Minibinder edits against an HTH LysR-type domain-containing protein

Target, from Pseudomonadota (possibly one domain of the protein): MNLETKWLEDFVALANTRSFSASARQRHVTQPAFSRRIRALEQAVDVTLVDRSTTPIGLTPEGQLFLVTARNLVEQLNESLSHLRGLSIANEALDIVAAHSPGVEFYPPWISRLQQGLGNCQLA

Starting binder, 72 residues: SIEEARREAEEAARRGDIAKLADILEGALRRLRRVIASGDPELEEEIEELYHLNLGIAIMIIRVYRAQAASQ

The predicted pose of the binder on its target:
Amino acid sequence: MNLETKWLEDFVALANTRSFSASARQRHVTQPAFSRRIRALEQAVDVTLVDRSTTPIGLTPEGQLFLVTARNLVEQLNESLSHLRGLSIANEALDIVAAHSPGVEFYPPWISRLQQGLGNCQLA
Amino acid sequence: SIEEARREAEEAARRGDIAKLADILEGALRRLRRVIASGDPELEEEIEELYHLNLGIAIMIIRVYRAQAASQ
């Protein structure tokens, strides 16, 4: 399976903003280009991650599961870059997660444990 | 090893054991964090391997979850 890191960053941005247009601006691409990159990610994983039927845009149950890993990987990579640049991008992404808990109505117990185990290491 | 984790994950996926997959994923993500934090340039290849392992396990979890939801 061949996934590009920029597609994960796009997906995390979309989950945070819940807007294709806002995410495209944040990612410095046009909205059609951004939409194509999200679809490329969905095609590469063979799973629909974004629920386009809602306003604001939400995530499918599969998208909510995938976001746990996508956020962690993006944060770990950004933390490495922050050491080089002194940037607070990783902290900002963590603050967004803490402030905007994704609305999954029914969390299986294993998903809650996974989120707890992964979410705490970015605060240091 | 990474190959051992991959085999364990594939086995758990075949039997639909999402809890085991989540345990393996948690361990693999913690291992990736440690390798990155070490700053050891000799471990760059391991970082790439762990990145792909973690994504692979996450996708296994999603596919098992979807298959189980569809059968209920």

The site on the target was mostly helical, with hydrophobic side chains such as L8, F66 and L73, polar ones such as N72, Q76 and S80, and loop residues including D46 and V47. All structures and effects below came from computation, and none was measured. Each mutant was built on the current lead, the best design up to that point, and compared with it. Target residues are labelled as such, and all others are the binder's.

1. Y51F and I62A changed helix 3 of the starting design, which had no reliable pose from which to read contacts. The predicted result was a large gain in binding, and the mutant became the current lead. F51 packed against target E4, T5, L8, L73 and L77, and A62 against target V47. Removing a hydroxyl probably suited the leucine-rich patch, though neither edit was tested alone here.

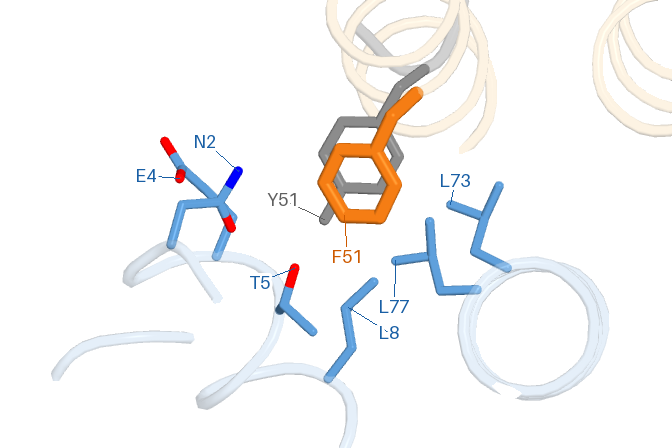
Y51F among target E4, T5, L8, L73 and L77, with the old side chain gray, the new one orange and target residues blue. Here and below, any dashes link polar atoms that lie close in one sampled model; the text follows the consensus of the predictions, so the two can differ.

2. I36W replaced a helix 2 residue resting on target Q76 and S80, and F51N replaced the ring lying against target L8, L73 and L77. Compared with the current lead, the mutant showed a large loss of predicted affinity. It could not be placed with confidence. Tryptophan may have been too bulky, or asparagine too small and polar for the leucines.

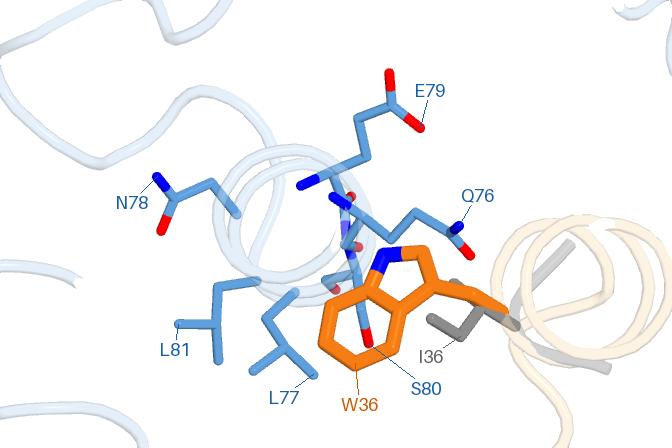
I36W near target Q76, E79 and S80, overlaid on the earlier design's pose.

3. A37L enlarged a helix 2 residue with no consistent target contact, while L55A shortened a helix 3 residue touching target E4 and F66. Together they gave a severely compromised modelled affinity. No dependable pose emerged. Lost packing on target F66 was the likelier cause, though A37L could have contributed.

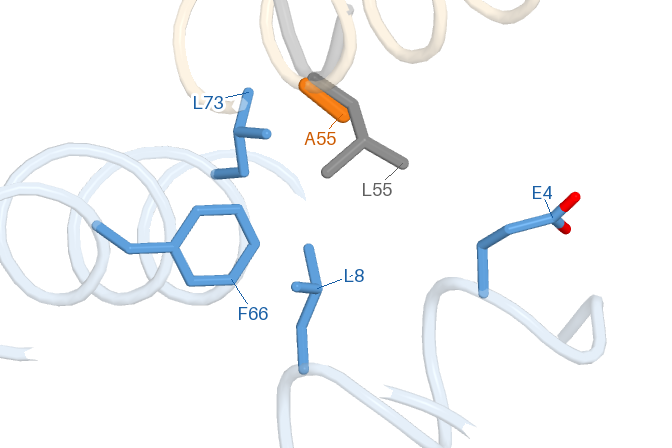
L55A near target E4, L8, F66 and L73, overlaid on the earlier design's pose.

4. I36V trimmed one carbon from the side chain on target Q76 and S80. The computed outcome was strongly positive for binding, and the mutant became the current lead. In a shifted pose, V36 packed on target E79 and S80 and made a backbone hydrogen bond to target H83. R33 gained a hydrogen bond to target N72, and L55 reached target L73. In exchange, L29 and R33 lost backbone hydrogen bonds to target Q76, and R33 lost its salt bridge with target E79. The smaller side chain may have let the helices settle together more favorably.

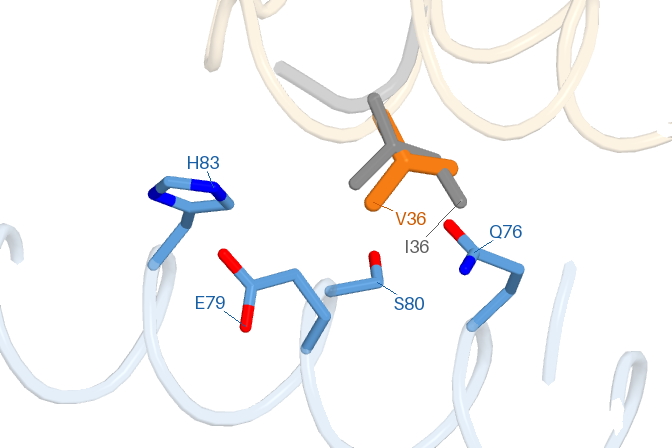
I36V with target Q76, E79, S80 and H83, the old binder overlaid on the new pose.

5. A62L and R63L altered neighbors in helix 3, where A62 touched target V47 and R63 hydrogen-bonded to the backbone of target V45. They seemed to leave predicted affinity far lower. The binder shifted, setting L62 against target V47, E62 and F66, and L63 against target Q115 and L118. New contacts with target W110 and L87 did not compensate. Leucine could not keep the hydrogen bond at 63, and added bulk at 62 may have displaced the helix.

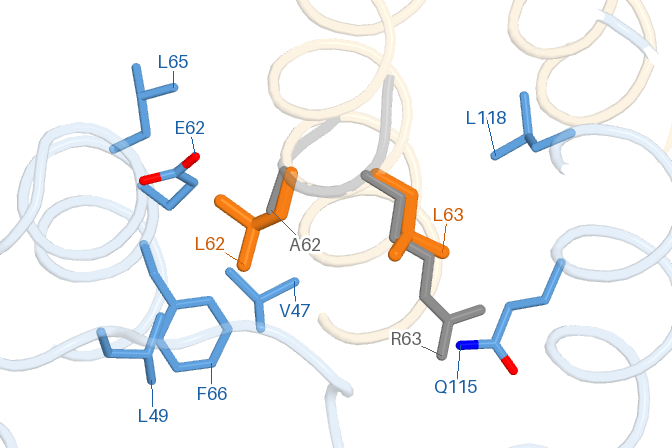
A62L and R63L with target V47, E62, F66, Q115 and L118, the old binder overlaid on the new pose.

6. L25S changed a helix 2 residue that grazed target T69, and R63H changed the residue bonded to the target V45 backbone. The prediction for binding was a gain, and the mutant became the current lead. S25 remained marginal, whereas H63 kept the hydrogen bond and added packing on target D46 and V47. As the pose moved, F51 lost target T5 and picked up target L77 again. A compact ring able to both bond and pack plausibly suited this spot, but its effect was not separated from that of L25S.

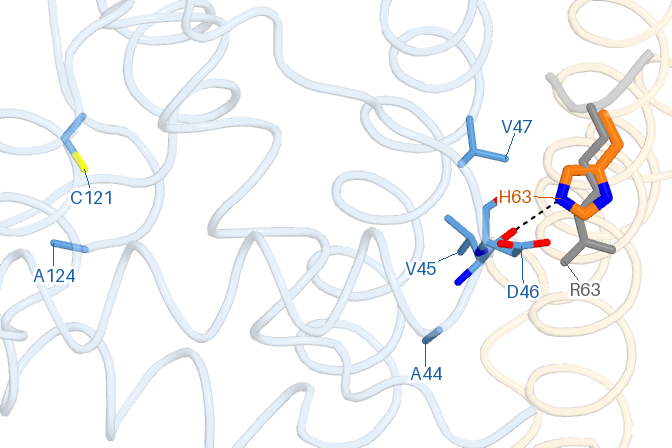
R63H beside target V45, D46 and V47.

7. A58H replaced a helix 3 methyl group packed against target F66 and T69. Relative to the current lead, the mutant showed a steep drop in computed affinity. Its placement became uncertain. This single edit suggested that the helices met too closely here to admit a polar ring.

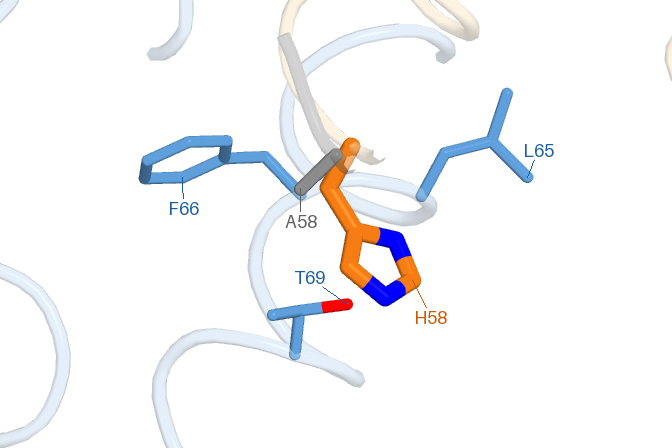
A58H near target L65, F66 and T69, overlaid on the earlier design's pose.

8. L32H changed a helix 2 residue lying on target Q76, and H63L changed the residue that packed on target D46 and V47 and bonded to target V45. With both introduced, predicted affinity was reduced. H32 kept target Q76 and hydrogen-bonded to target E79, but L63 moved to target M1, G117 and L118. The rearranged binder gained contacts with target L65, V68 and N72, while V36 left target E79 and S80. As in mutant 5, leucine at 63 accompanied the loss of the backbone bond, which may have helped fix the pose.

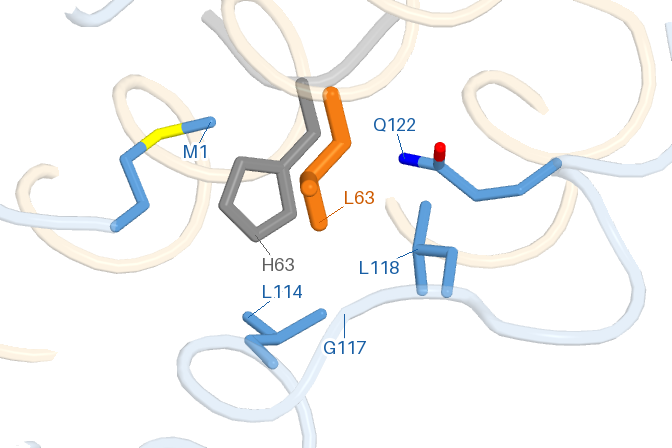
H63L with target M1, G117 and L118, the old binder overlaid on the new pose.

9. V36I, I47E and A58V changed residues that, respectively, packed on target E79 and S80, brushed target S80, and packed on target F66 and T69. The computed outcome was strongly negative for binding. No clear pose was found. Isoleucine at 36 had already done worse than valine, and a branched residue at 58 may have crowded the target. The part played by I47E was unclear.

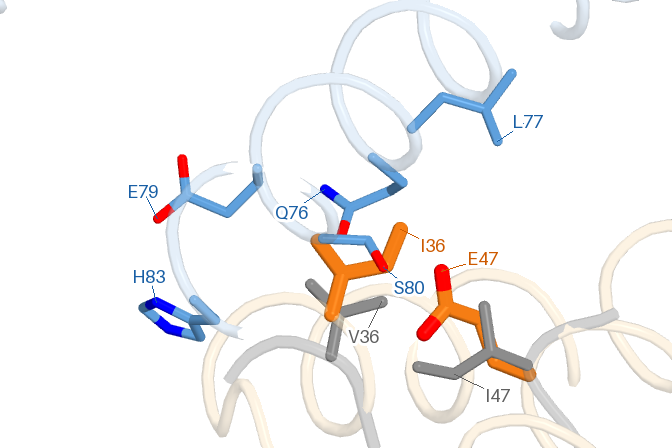
V36I and I47E near target Q76, E79, S80 and H83, overlaid on the earlier design's pose.

10. A62N replaced the methyl group on target V47, and H63K replaced the ring against target V45, D46 and V47. The pair appeared to leave modelled affinity much lower. The binder had no settled position. A polar amide probably matched the target's valine poorly, and lysine, although a hydrogen-bond donor, may not have reproduced the packing of histidine.

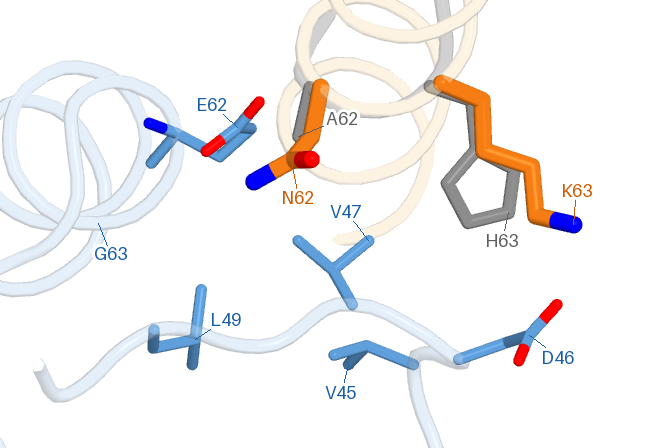
A62N and H63K near target V45, D46, V47 and E62, overlaid on the earlier design's pose.

11. L32S shortened the side chain on target Q76, and E44F changed a helix 3 residue in glancing contact with target L84. The predicted result was a large loss of binding. S32 hydrogen-bonded to target Q76, and F44 packed on target L84, I96 and V97. The pose changed, and despite other new contacts, F51 lost target L8, L55 lost target F66 and V36 lost target E79. The new aromatic ring may have drawn the binder away from more valuable packing.

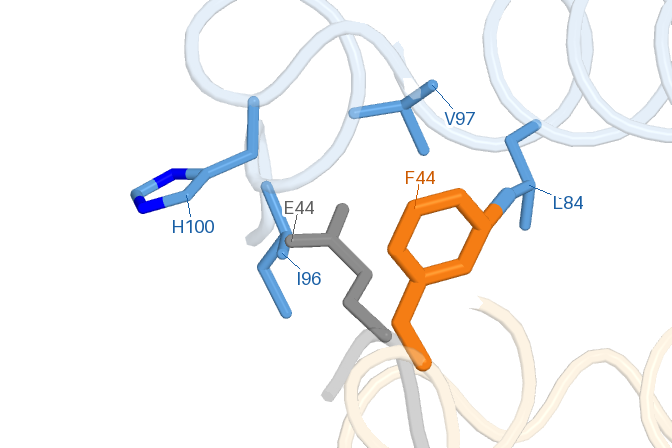
E44F with target L84, I96 and V97, the old binder overlaid on the new pose.

12. L55M changed the residue packed on target F66 and L73, and R66Q changed a helix 3 residue that lay on target E62 and hydrogen-bonded to the target D46 backbone. Against the current lead, the mutant showed a major loss of predicted affinity. In the altered pose, M55 only skimmed target A93 and F106, Q66 had no lasting contact, and N54 left target L73. Leucine's branched shape may have mattered, as may arginine's reach and charge beside acidic residues.

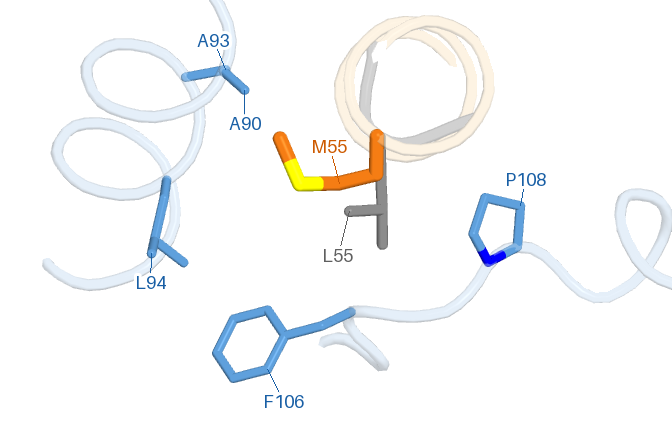
L55M with target A93 and F106, the old binder overlaid on the new pose.

13. V36E put a charge on the residue facing target E79 and S80, and F51Y restored the hydroxyl to the ring on target L8, L73 and L77. Together they left computed affinity badly compromised. As with the starting design, no reliable pose was obtained. Repulsion from target E79 and burial of a hydroxyl among leucines were both plausible causes.

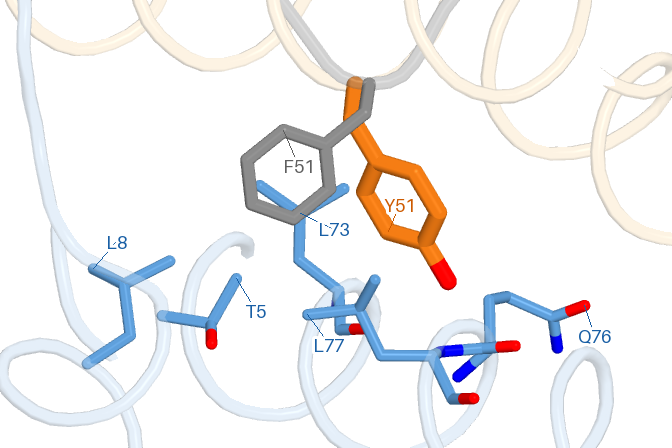
F51Y near target L8, L73 and L77, overlaid on the earlier design's pose.

14. G39I changed a loop residue just touching target H83. In helix 3, Y65H changed the ring on target P61, E62 and L65, and R66N the residue contacting target D46 and E62. The computed outcome was heavily negative for binding. The complex was poorly defined. The loop may have needed glycine's flexibility, or the shorter side chains may have fallen short of the target.

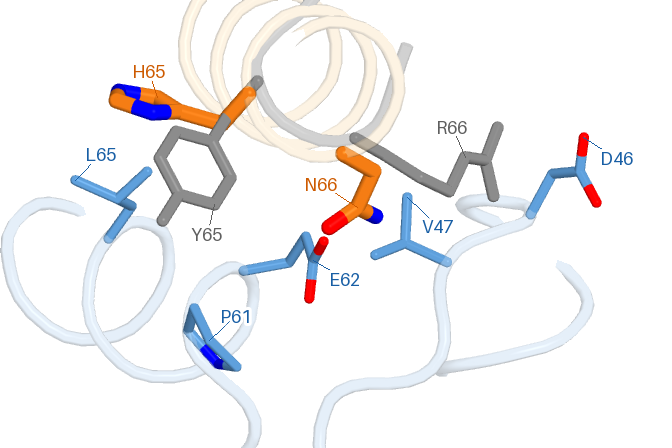
Y65H and R66N near target D46, P61, E62 and L65, overlaid on the earlier design's pose.

15. L29I and R33Y changed helix 2 residues resting on target N72 and Q76, respectively. They seemed to leave predicted affinity far lower. The mutant could not be positioned reliably. Flexible arginine probably suited this polar surface better than a rigid ring, and isoleucine's branching near the backbone may also have fitted poorly.

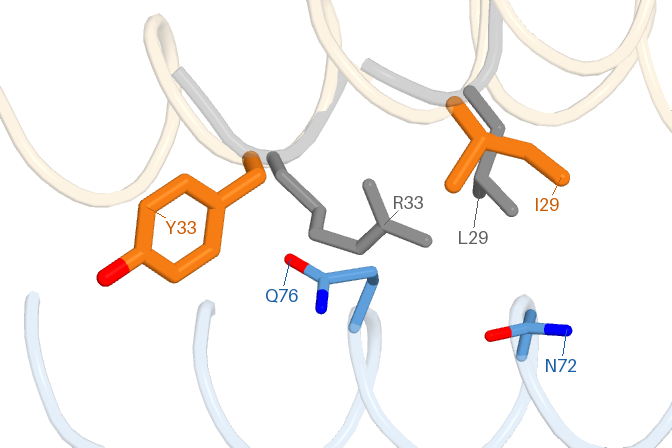
L29I and R33Y near target N72 and Q76, overlaid on the earlier design's pose.

16. V36L enlarged the residue on target E79 and S80. I61V and Y65F trimmed helix 3 residues that both touched target L65, with Y65 also on target P61 and E62. The prediction for binding was a large loss. No convincing pose remained. Extra bulk at 36 was consistent with earlier losses, but reduced packing at 61 or the missing hydroxyl at 65 could also have been responsible.

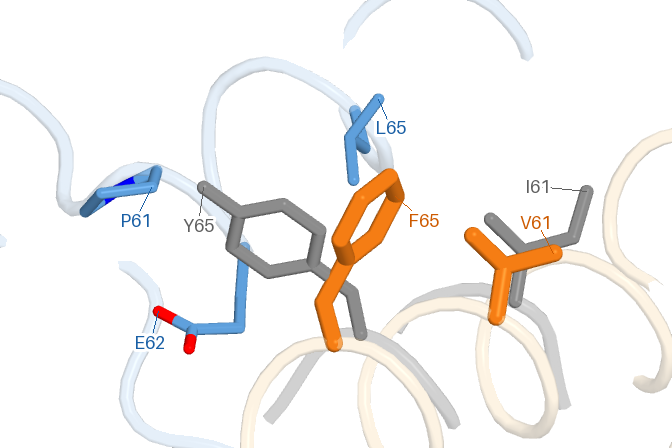
I61V and Y65F near target P61, E62 and L65, overlaid on the earlier design's pose.

17. V36E again changed the residue on target E79 and S80, this time with N54I, at a helix 3 position touching target L73. Compared with the current lead, the mutant showed a sharp fall in modelled affinity. Its pose was unresolved. Glutamate facing target E79 was the suspect shared with mutant 13, although N54I was not cleared.

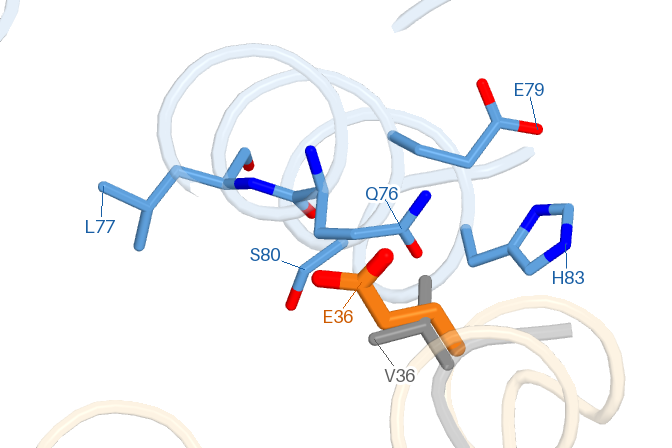
V36E near target Q76, E79, S80 and H83, overlaid on the earlier design's pose.

18. I47Q, N54S and Q68N all lay in helix 3, where I47 grazed target S80, N54 packed on target L73, and Q68 made no regular contact. With all three introduced, predicted affinity was improved, and the mutant became the current lead. The pose shifted, and Q47 hydrogen-bonded to target S80 and W110 while packing on the latter. S54 lightly touched target T69 and L73, N68 still had no steady partner, and V36 regained its backbone hydrogen bond to target H83. The bridging amide of Q47 was the likeliest contributor, though it was not isolated.

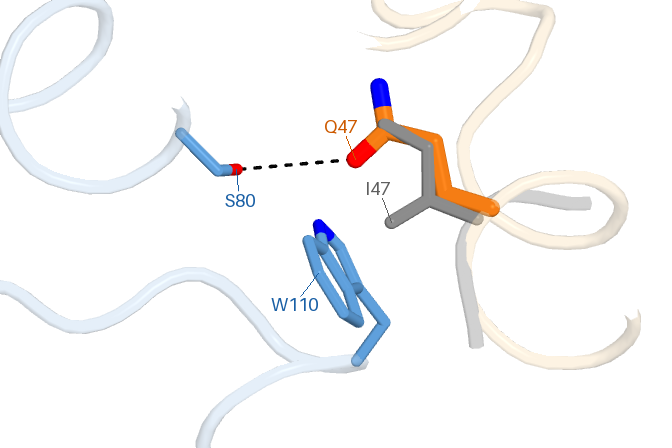
I47Q with target S80 and W110, the old binder overlaid on the new pose.

Mutant 18 was the best design overall, with a confidently modelled interface and predicted binding far better than the start. It carried L25S, I36V, I47Q, Y51F, N54S, I62A, R63H and Q68N.

Final binder: SIEEARREAEEAARRGDIAKLADISEGALRRLRRVVASGDPELEEEQEELFHLSLGIAIMIAHVYRANAASQ

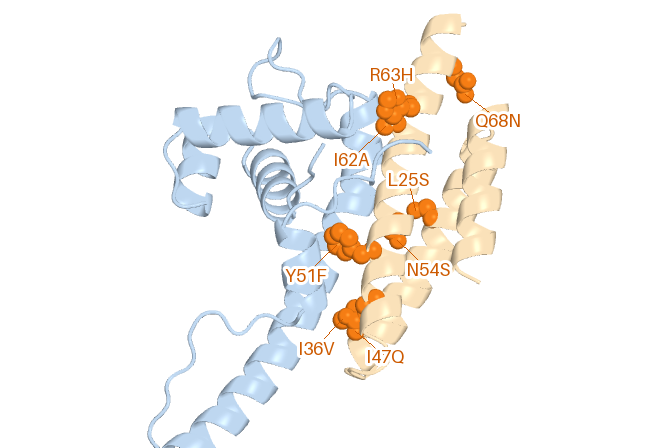
The whole final complex, with the target pale blue, the binder pale orange and side chains that differ from the start as orange spheres.

The predictions favored a hydrophobic center on helix 3, with phenylalanine at 51 against target L8, L73, L77 and L114, and leucine at 55 against target L3, F66 and L73. They also favored small side chains at the close approaches: valine at 36, alanine at 58 and alanine at 62. Single edits supported this at 36 and 58, while the other preferences were inferred from combined edits.

Around that center, the models favored side chains that could both hydrogen-bond and pack. R33 reached target N72 and Q76, Q47 bridged target S80 and W110, and H63 and R66 bonded to the target backbone at V45 and D46. L29 and L32 lay on target N72 and Q76, and I61 and Y65 covered target L65. E48, which was never edited, formed a salt bridge with target R113.

The predictions argued against added bulk at 36, 58 or 62, an acid facing target E79, polar groups at 51, leucine at 63, and shorter side chains at 66. New hydrophobic contacts did not pay off when the binder gave up its established packing or backbone hydrogen bonds as it made them.